# Fitting a nanobody around a methionine

A methionine sits on a strand of a VOC family protein from Actinomycetes, its greasy side chain flanked in sequence by an arginine and a glutamate. That protein is our target, and the binder is a 124-residue nanobody. Every structure and outcome here is computed, with no experiment behind it.

Target sequence: MMTVSVRYIVDDARVAAAFYRDHLGFRVRMEAGAGFAMLDRDDLRLLLNAPGAGGAGQGDGRRPPEPGGWNRIQLEVDDVAAARARLAEAGVELRSPVLHGNAGSQVLVADPSGNLVELFERATT

Starting nanobody: QVQLVESGGGLVQAGDSLRVSCAGSGFTSDILIIGWFRQAPGKEREFVASIIIFDYIHYADSVRGRFTISRDNAESMMYLQMNSLKPEDTAVYYCAAGTDGVGTLDSERVMDYWGQGTQVTVSS

Predicted structure:
Amino acid sequence: MMTVSVRYIVDDARVAAAFYRDHLGFRVRMEAGAGFAMLDRDDLRLLLNAPGAGGAGQGDGRRPPEPGGWNRIQLEVDDVAAARARLAEAGVELRSPVLHGNAGSQVLVADPSGNLVELFERATT
Amino acid sequence: QVQLVESGGGLVQAGDSLRVSCAGSGFTSDILIIGWFRQAPGKEREFVASIIIFDYIHYADSVRGRFTISRDNAESMMYLQMNSLKPEDTAVYYCAAGTDGVGTLDSERVMDYWGQGTQVTVSS
Repeated sequence: MMTVSVRYIVDDARVAAAFYRDHLGFRVRMEAGAGFAMLDRDDLRLLLNAPGAGGAGQGDGRRPPEPGGWNRIQLEVDDVAAARARLAEAGVELRSPVLHGNAGSQVLVADPSGNLVELFERATT
Repeated sequence: QVQLVESGGGLVQAGDSLRVSCAGSGFTSDILIIGWFRQAPGKEREFVASIIIFDYIHYADSVRGRFTISRDNAESMMYLQMNSLKPEDTAVYYCAAGTDGVGTLDSERVMDYWGQGTQVTVSS
């Protein structure tokens, strides 16, 4: 089985790990304080990395890496409107309304560092 | 079956350098973390250094700047380069690897497999 990893730059890996564990169903596998955490959910391995932590924290050698941008992981959910409502109640920053398309519906939320996560509900056939 | 075999230990004088090696075989799952622990006489085994996949490296404060951990995936080898050795570094050095363990990177709990150890002795 091949495992794919995604690395998110985060301000504090301990804070970010708690967010993904508590709100998005991730399981924490390994931690190194505020500098790094490894989480998984289904087939996705998520690496949370603070700027300056480890080799990955060096950026391109000229600038430190930063969180943010429009690239995001996509998590499938059974009911995206219900998920959005639950996350709003929990105080999670919402970055879109429920957006509808032919393949399904999506919502964007932000982690504590401003990285995006997409929640997606497939259209029924 | 998984095997980890350390080598390269020995007797050196304070200020010298030494490189210990770890050869691994028999893994059927991806290795998530590899590292070194050490145990001095009469003390509990303590964390030295580790590498998780994709090169996050963590060092114990007592060895940072003096020790360097590295990995050669092509030969299934891990190394610990120990510079500016002190008598306090005298210990049995253990190679360890984790495939399914959970915990902090400096914890023995993340490690599923252990080598037999190699003795490093630093005389004053």

Numbering runs sequentially along each chain, not by an antibody scheme. The methionine is target M30, and the nanobody surrounds it with L32 and I33 from its first binding loop, CDR1, and L105 and V110 from CDR3. The CDR3 backbone hydrogen-bonds to target R29 and E31, while CDR2 covers a patch around target F36 and M38.

Each design is made from the best one so far, called the parent. Residues belong to the nanobody unless marked as the target's.

## The loops around target M30

Relative to the parent, D100->L + G101->S + V110->T seems to strongly disfavor predicted complex formation. In the parent's CDR3, D100 and G101 only graze target R29, with G101 also near target M30, against which V110 rests. Threonine keeps valine's branched shape but brings a hydroxyl to that nonpolar contact. This may be costly, though the variant has no reliable pose to check.

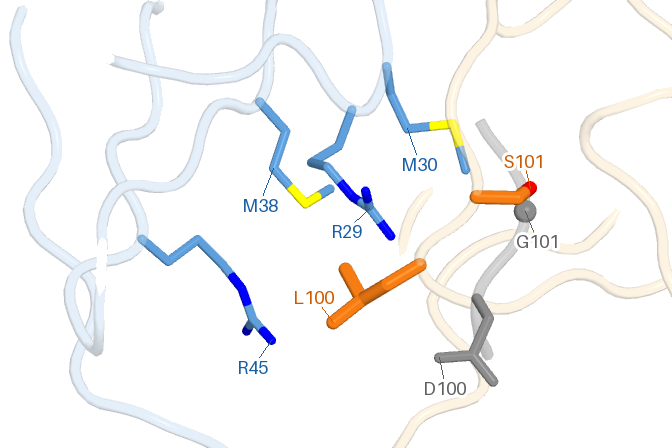
D100->L + G101->S near target R29 and M30, with old side chains gray, new ones orange and target residues blue. Only one of the repeated predictions is pictured each time, with dashes for its possible hydrogen bonds; a bond that most other predictions lack is treated as absent in the text.

Bearing F54->Y + V102->D + V110->N, the binder is predicted to bind much less strongly. The original side chains lean on target S5, R29 and M30, respectively. Each replacement makes a hydrophobic contact more polar, and with no clear placement for the variant, their effects cannot be separated.

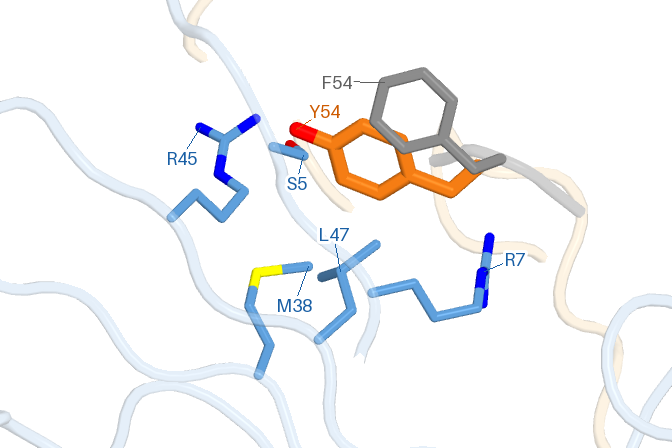
F54->Y, laid onto the parent's pose, near target S5, R7 and R45.

L32->I + F54->L + D55->E yields a binder expected to grip far less firmly than the parent. L32 lies against target M30 and F54 against target S5, while D55 in CDR2 has no steady partner. The replacements look mild, yet the modelled complex becomes uncertain. Moving a branch point and removing a ring may spoil the fit even when the chemistry stays hydrophobic.

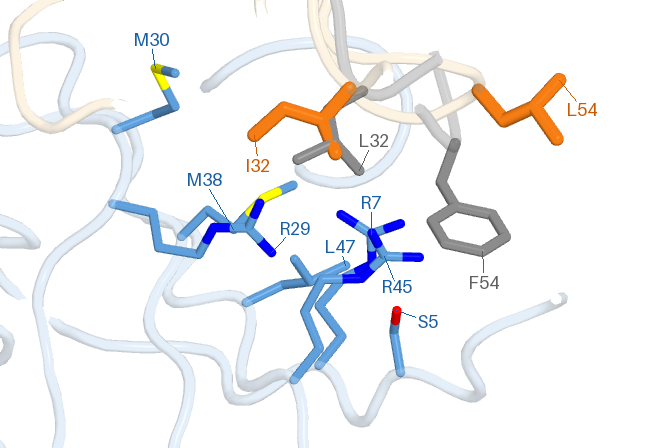
L32->I + F54->L among target S5, M30, M38 and R45.

I57->L + V102->D + V110->T appears to make the computed complex much less favorable. I57 in CDR2 makes no lasting contact, whereas V102 and V110 cover target R29 and M30. The new contacts are unresolved. A polar residue at 110 is again a suspect, but it has not been tested alone.

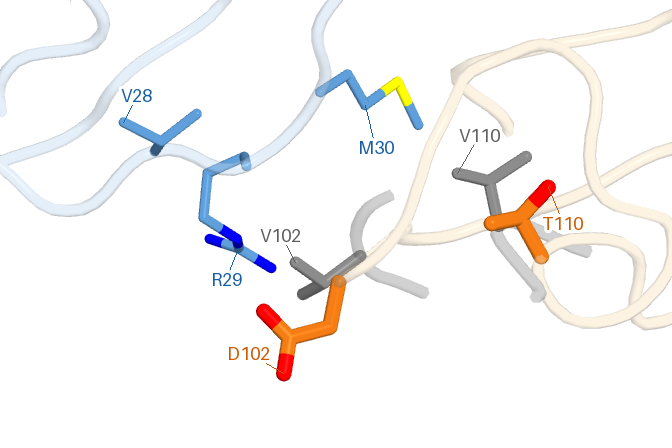
V102->D + V110->T beside target V28, R29 and M30.

## CDR2 and the patch at target F36

With Y56->F + V102->D, predicted binding is much weaker. Y56 in CDR2 nestles among target A32, F36, A53 and G54, and phenylalanine removes only its hydroxyl. Aspartate at 102 could in principle pair with target R29, which the valine touches, but no dependable pose emerges. The contacts do not explain this loss.

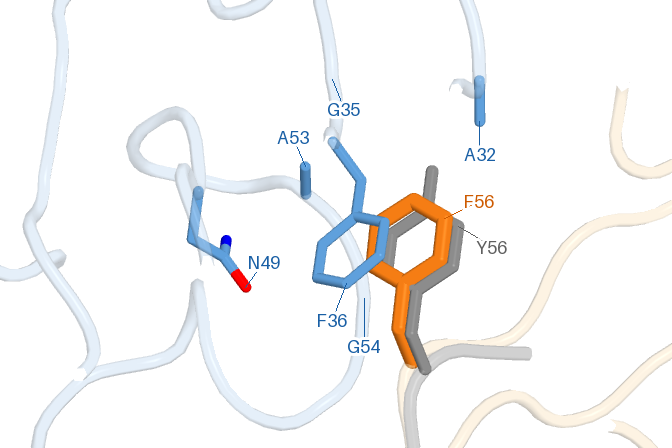
Y56->F near target A32, F36, A53 and G54.

Y56->F + H58->F + L105->V yields a binder predicted to grip more firmly, and it becomes the parent. F56 stays against target F36, A53 and G54. Where H58 had no steady contact, F58 reaches target A32. In CDR3, the shorter V105 gives up target M30 but keeps target A32 and the backbone hydrogen bond to target E31. Nonpolar cover from F58 is a plausible gain, although the replacements share the credit.

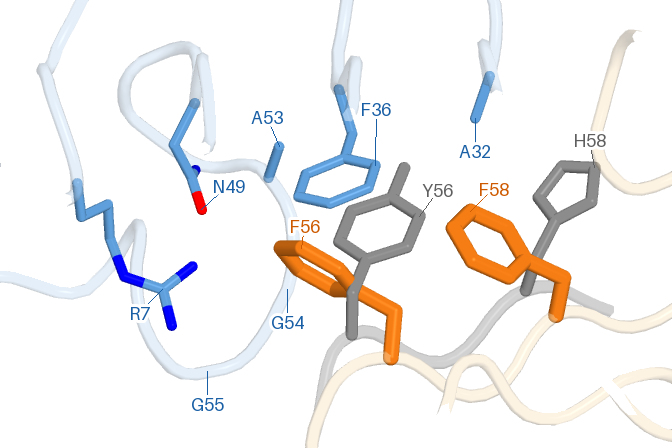
Y56->F + H58->F near target A32, F36, A53 and G54.

## Target R29 and the neighboring hydrophobic surface

Relative to this parent, G101->Q seems to disfavor the modelled complex. Glycine skims target R29, and glutamine does little more, brushing target R29 and M30. Nearby, D100 gains a salt bridge to target R29 while T99 loses its backbone hydrogen bond to it. The loop apparently rearranges at a cost the new charge pair does not repay.

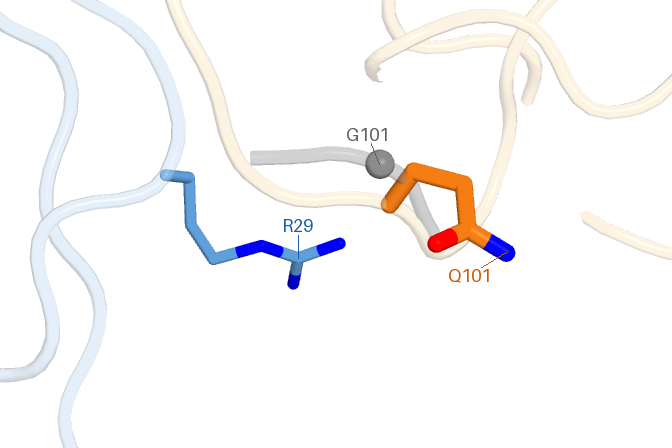
G101->Q beside target R29.

Carrying I33->K + F56->V, the binder is expected to bind far less strongly. Lysine puts a charge where I33 meets target M30, and valine removes the ring lying against target F36, A53 and G54. Either could be damaging, and the variant cannot be placed with confidence.

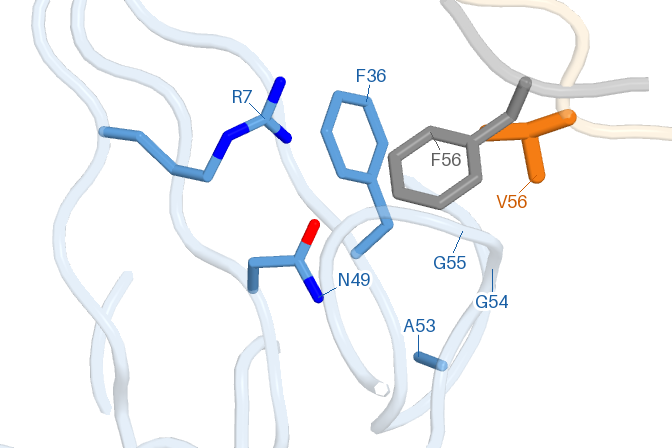
F56->V near target F36, A53 and G54.

L32->V + F56->M + V102->M gives a much looser predicted grip. It shortens a side chain touching target M30, trades the flat ring at target F36 for a flexible chain, and lengthens the residue on target R29. No convincing pose results. All the new residues are nonpolar, which again suggests that shape matters.

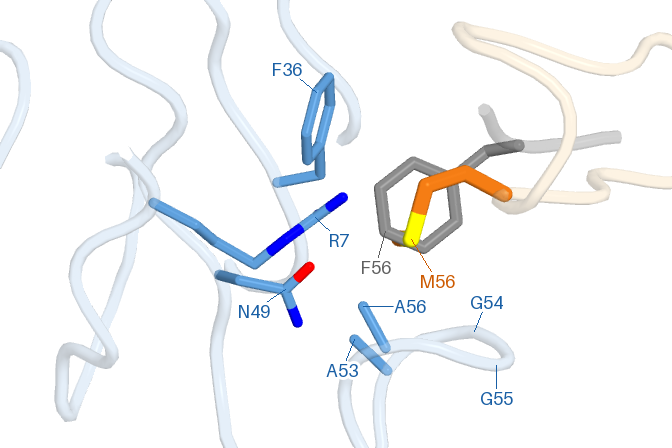
F56->M near target F36, N49, A53 and G54.

I33->P + I52->T + F56->L is computed to weigh heavily against complex formation. In the parent, I33 and I52 both touch target M30, and I52 and F56 both touch target F36. Proline constrains the backbone, threonine adds polarity and leucine lacks a ring. Together they may dismantle this hydrophobic cluster, though the resulting geometry is uncertain.

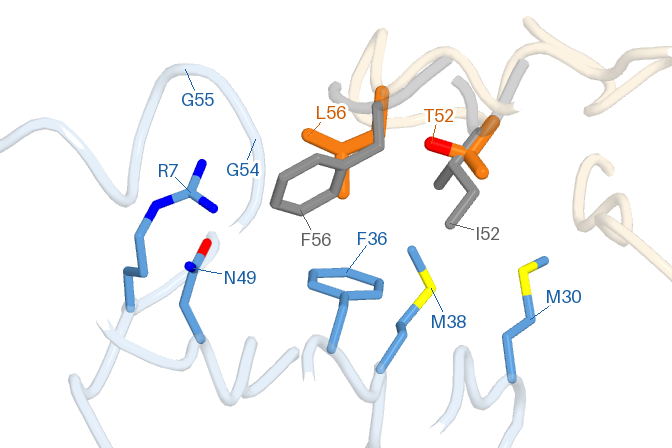
I52->T + F56->L, laid onto the parent's pose, near target M30, F36 and M38.

## CDR3 along the target strand

With G103->S alone, the binder is predicted to bind much less strongly. G103 hydrogen-bonds, backbone to backbone, with target R29 and E31, and the serine variant has no well-defined placement. Glycine probably permits a close approach or a backbone bend that even a small side chain obstructs.

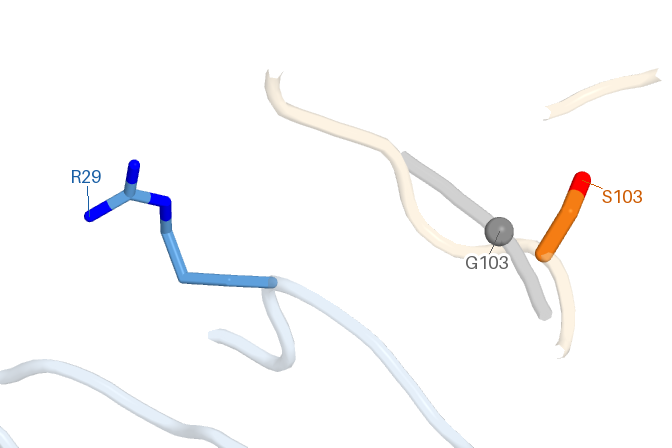
G103->S beside target R29.

V102->D + M111->Y yields a firmer modelled grip, and both replacements are kept. Valine simply rested on target R29, whereas D102 forms salt bridges with target R27 and R29. T99 loses its backbone hydrogen bond to target R29, and neither residue at 111 steadily touches the target. Charge pairing is the tempting explanation, but V102->D also appears in three much poorer designs. Any benefit seems to depend on the surrounding sequence.

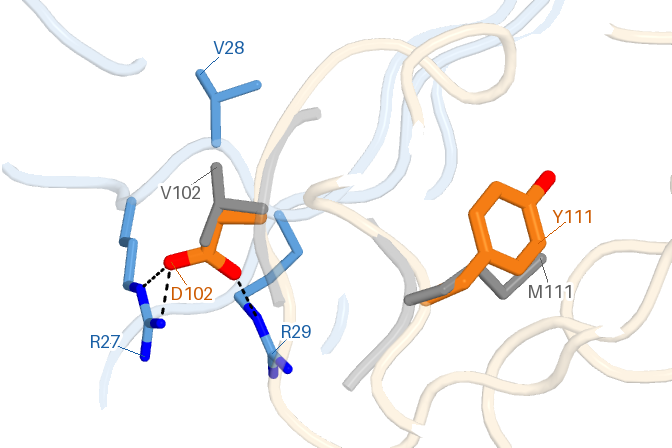
V102->D + M111->Y with target R27, V28 and R29.

D30->E + D102->S + T104->R seems to favor predicted complex formation, giving a new parent. In CDR1, D30 touched target M1, while the longer E30 makes a salt bridge with target R45. S102 exchanges the aspartate's salt bridges for a hydrogen bond and close contact with target R29. R104, like the threonine before it, only grazes target E31.

Elsewhere, the backbones of D100 and G101 gain hydrogen bonds to target R29, and I52 settles against target M30. The improvement may come from this network, from E30, or from both.

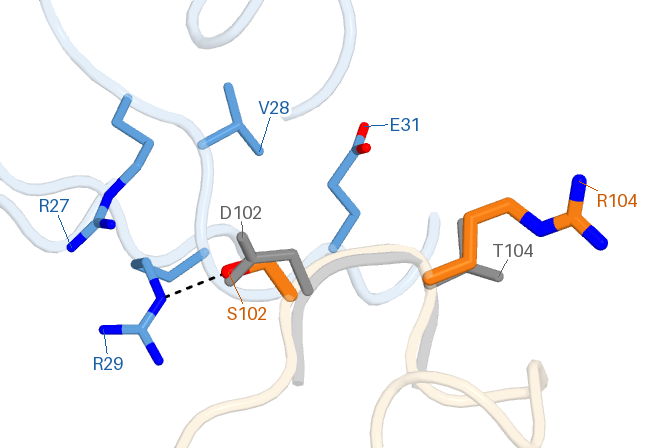
D102->S + T104->R along target R27, V28, R29 and E31.

Bearing D100->Q + S102->Y + G103->D, the binder has far weaker computed binding. Y102 looks productive, lying across target R27 and R29 and hydrogen-bonding to target D40. However, positions 100 and 101 lose their backbone hydrogen bonds to target R29, and I52 leaves target M30. D103 keeps the backbone pairing with target R29 but not with target E31. Given the serine result at 103, losing glycine is a likely contributor.

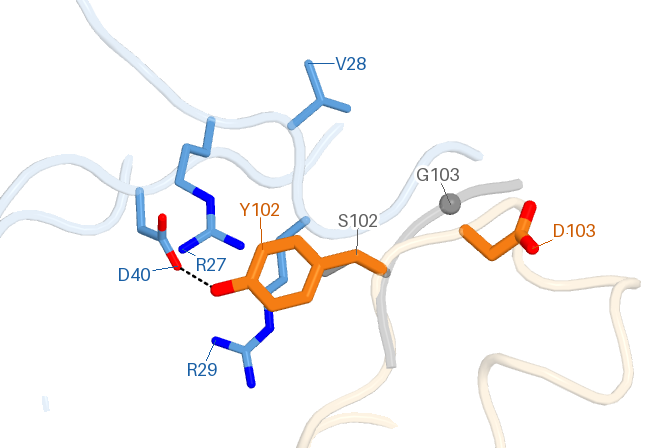
S102->Y + G103->D near target R27, R29 and D40.

## Where CDR1 meets target M30

I33->N + I52->V + T99->F yields a binder expected to hold on much less firmly. Asparagine brings a polar amide to target M30, valine trims the side chain spanning target M30 and F36, and phenylalanine adds bulk where T99 scarcely reaches target R29. Without a trustworthy pose, the cause stays open.

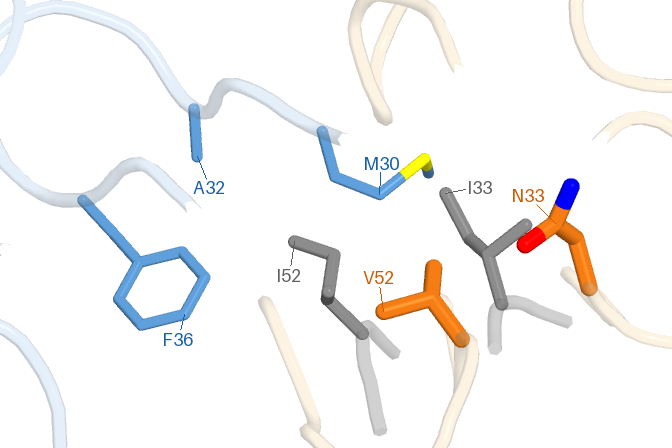
I33->N + I52->V near target M30, A32 and F36.

Relative to the parent, I33->V seems to favor formation of the modelled complex, and it is kept. Both side chains sit against target M30, so the contacts do not explain the gain. Valine is still branched and nonpolar, and being one carbon smaller may let it fit more comfortably.

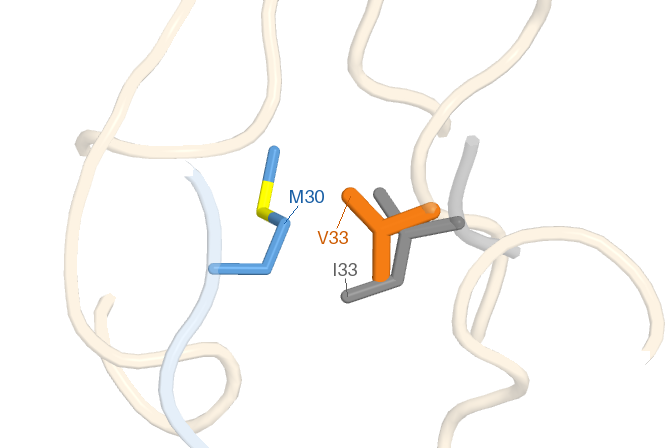
I33->V beside target M30.

## The whole interface

The best design carries D30->E + I33->V + Y56->F + H58->F + V102->S + T104->R + L105->V + M111->Y. It is predicted to bind far better than the start, with a confidently modelled interface.

Final nanobody: QVQLVESGGGLVQAGDSLRVSCAGSGFTSEILVIGWFRQAPGKEREFVASIIIFDFIFYADSVRGRFTISRDNAESMMYLQMNSLKPEDTAVYYCAAGTDGSGRVDSERVYDYWGQGTQVTVSS

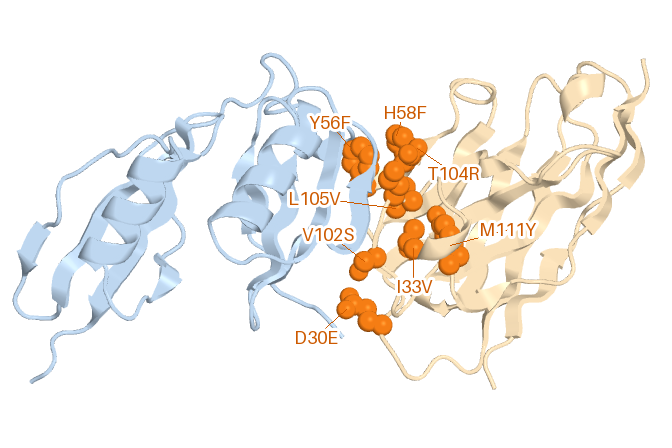
The final complex, with the target pale blue, the binder pale orange and side chains that differ from the start as orange spheres.

The predictions favor a fitted nonpolar collar around target M30, built from L32, V33, I52, V105 and V110. Beside it, they favor aromatic rings at 56 and 58 over target F36 and A32, with I53 on target M38. Acidic E30 and D55 pair with target R45 and R7.

Along the target strand, the favored contacts come largely from the backbone. G103 and V105 pair with that strand, while D100 and G101 offer backbone hydrogen bonds to target R29, helped by a small polar serine at 102.

The clearest things to avoid are side chains at 101 and especially 103, where single replacements weaken predicted binding. With less certainty, since the evidence comes from combined replacements, the predictions also argue against polar residues at 33 or 110, reshaping L32, and giving up the ring at 56.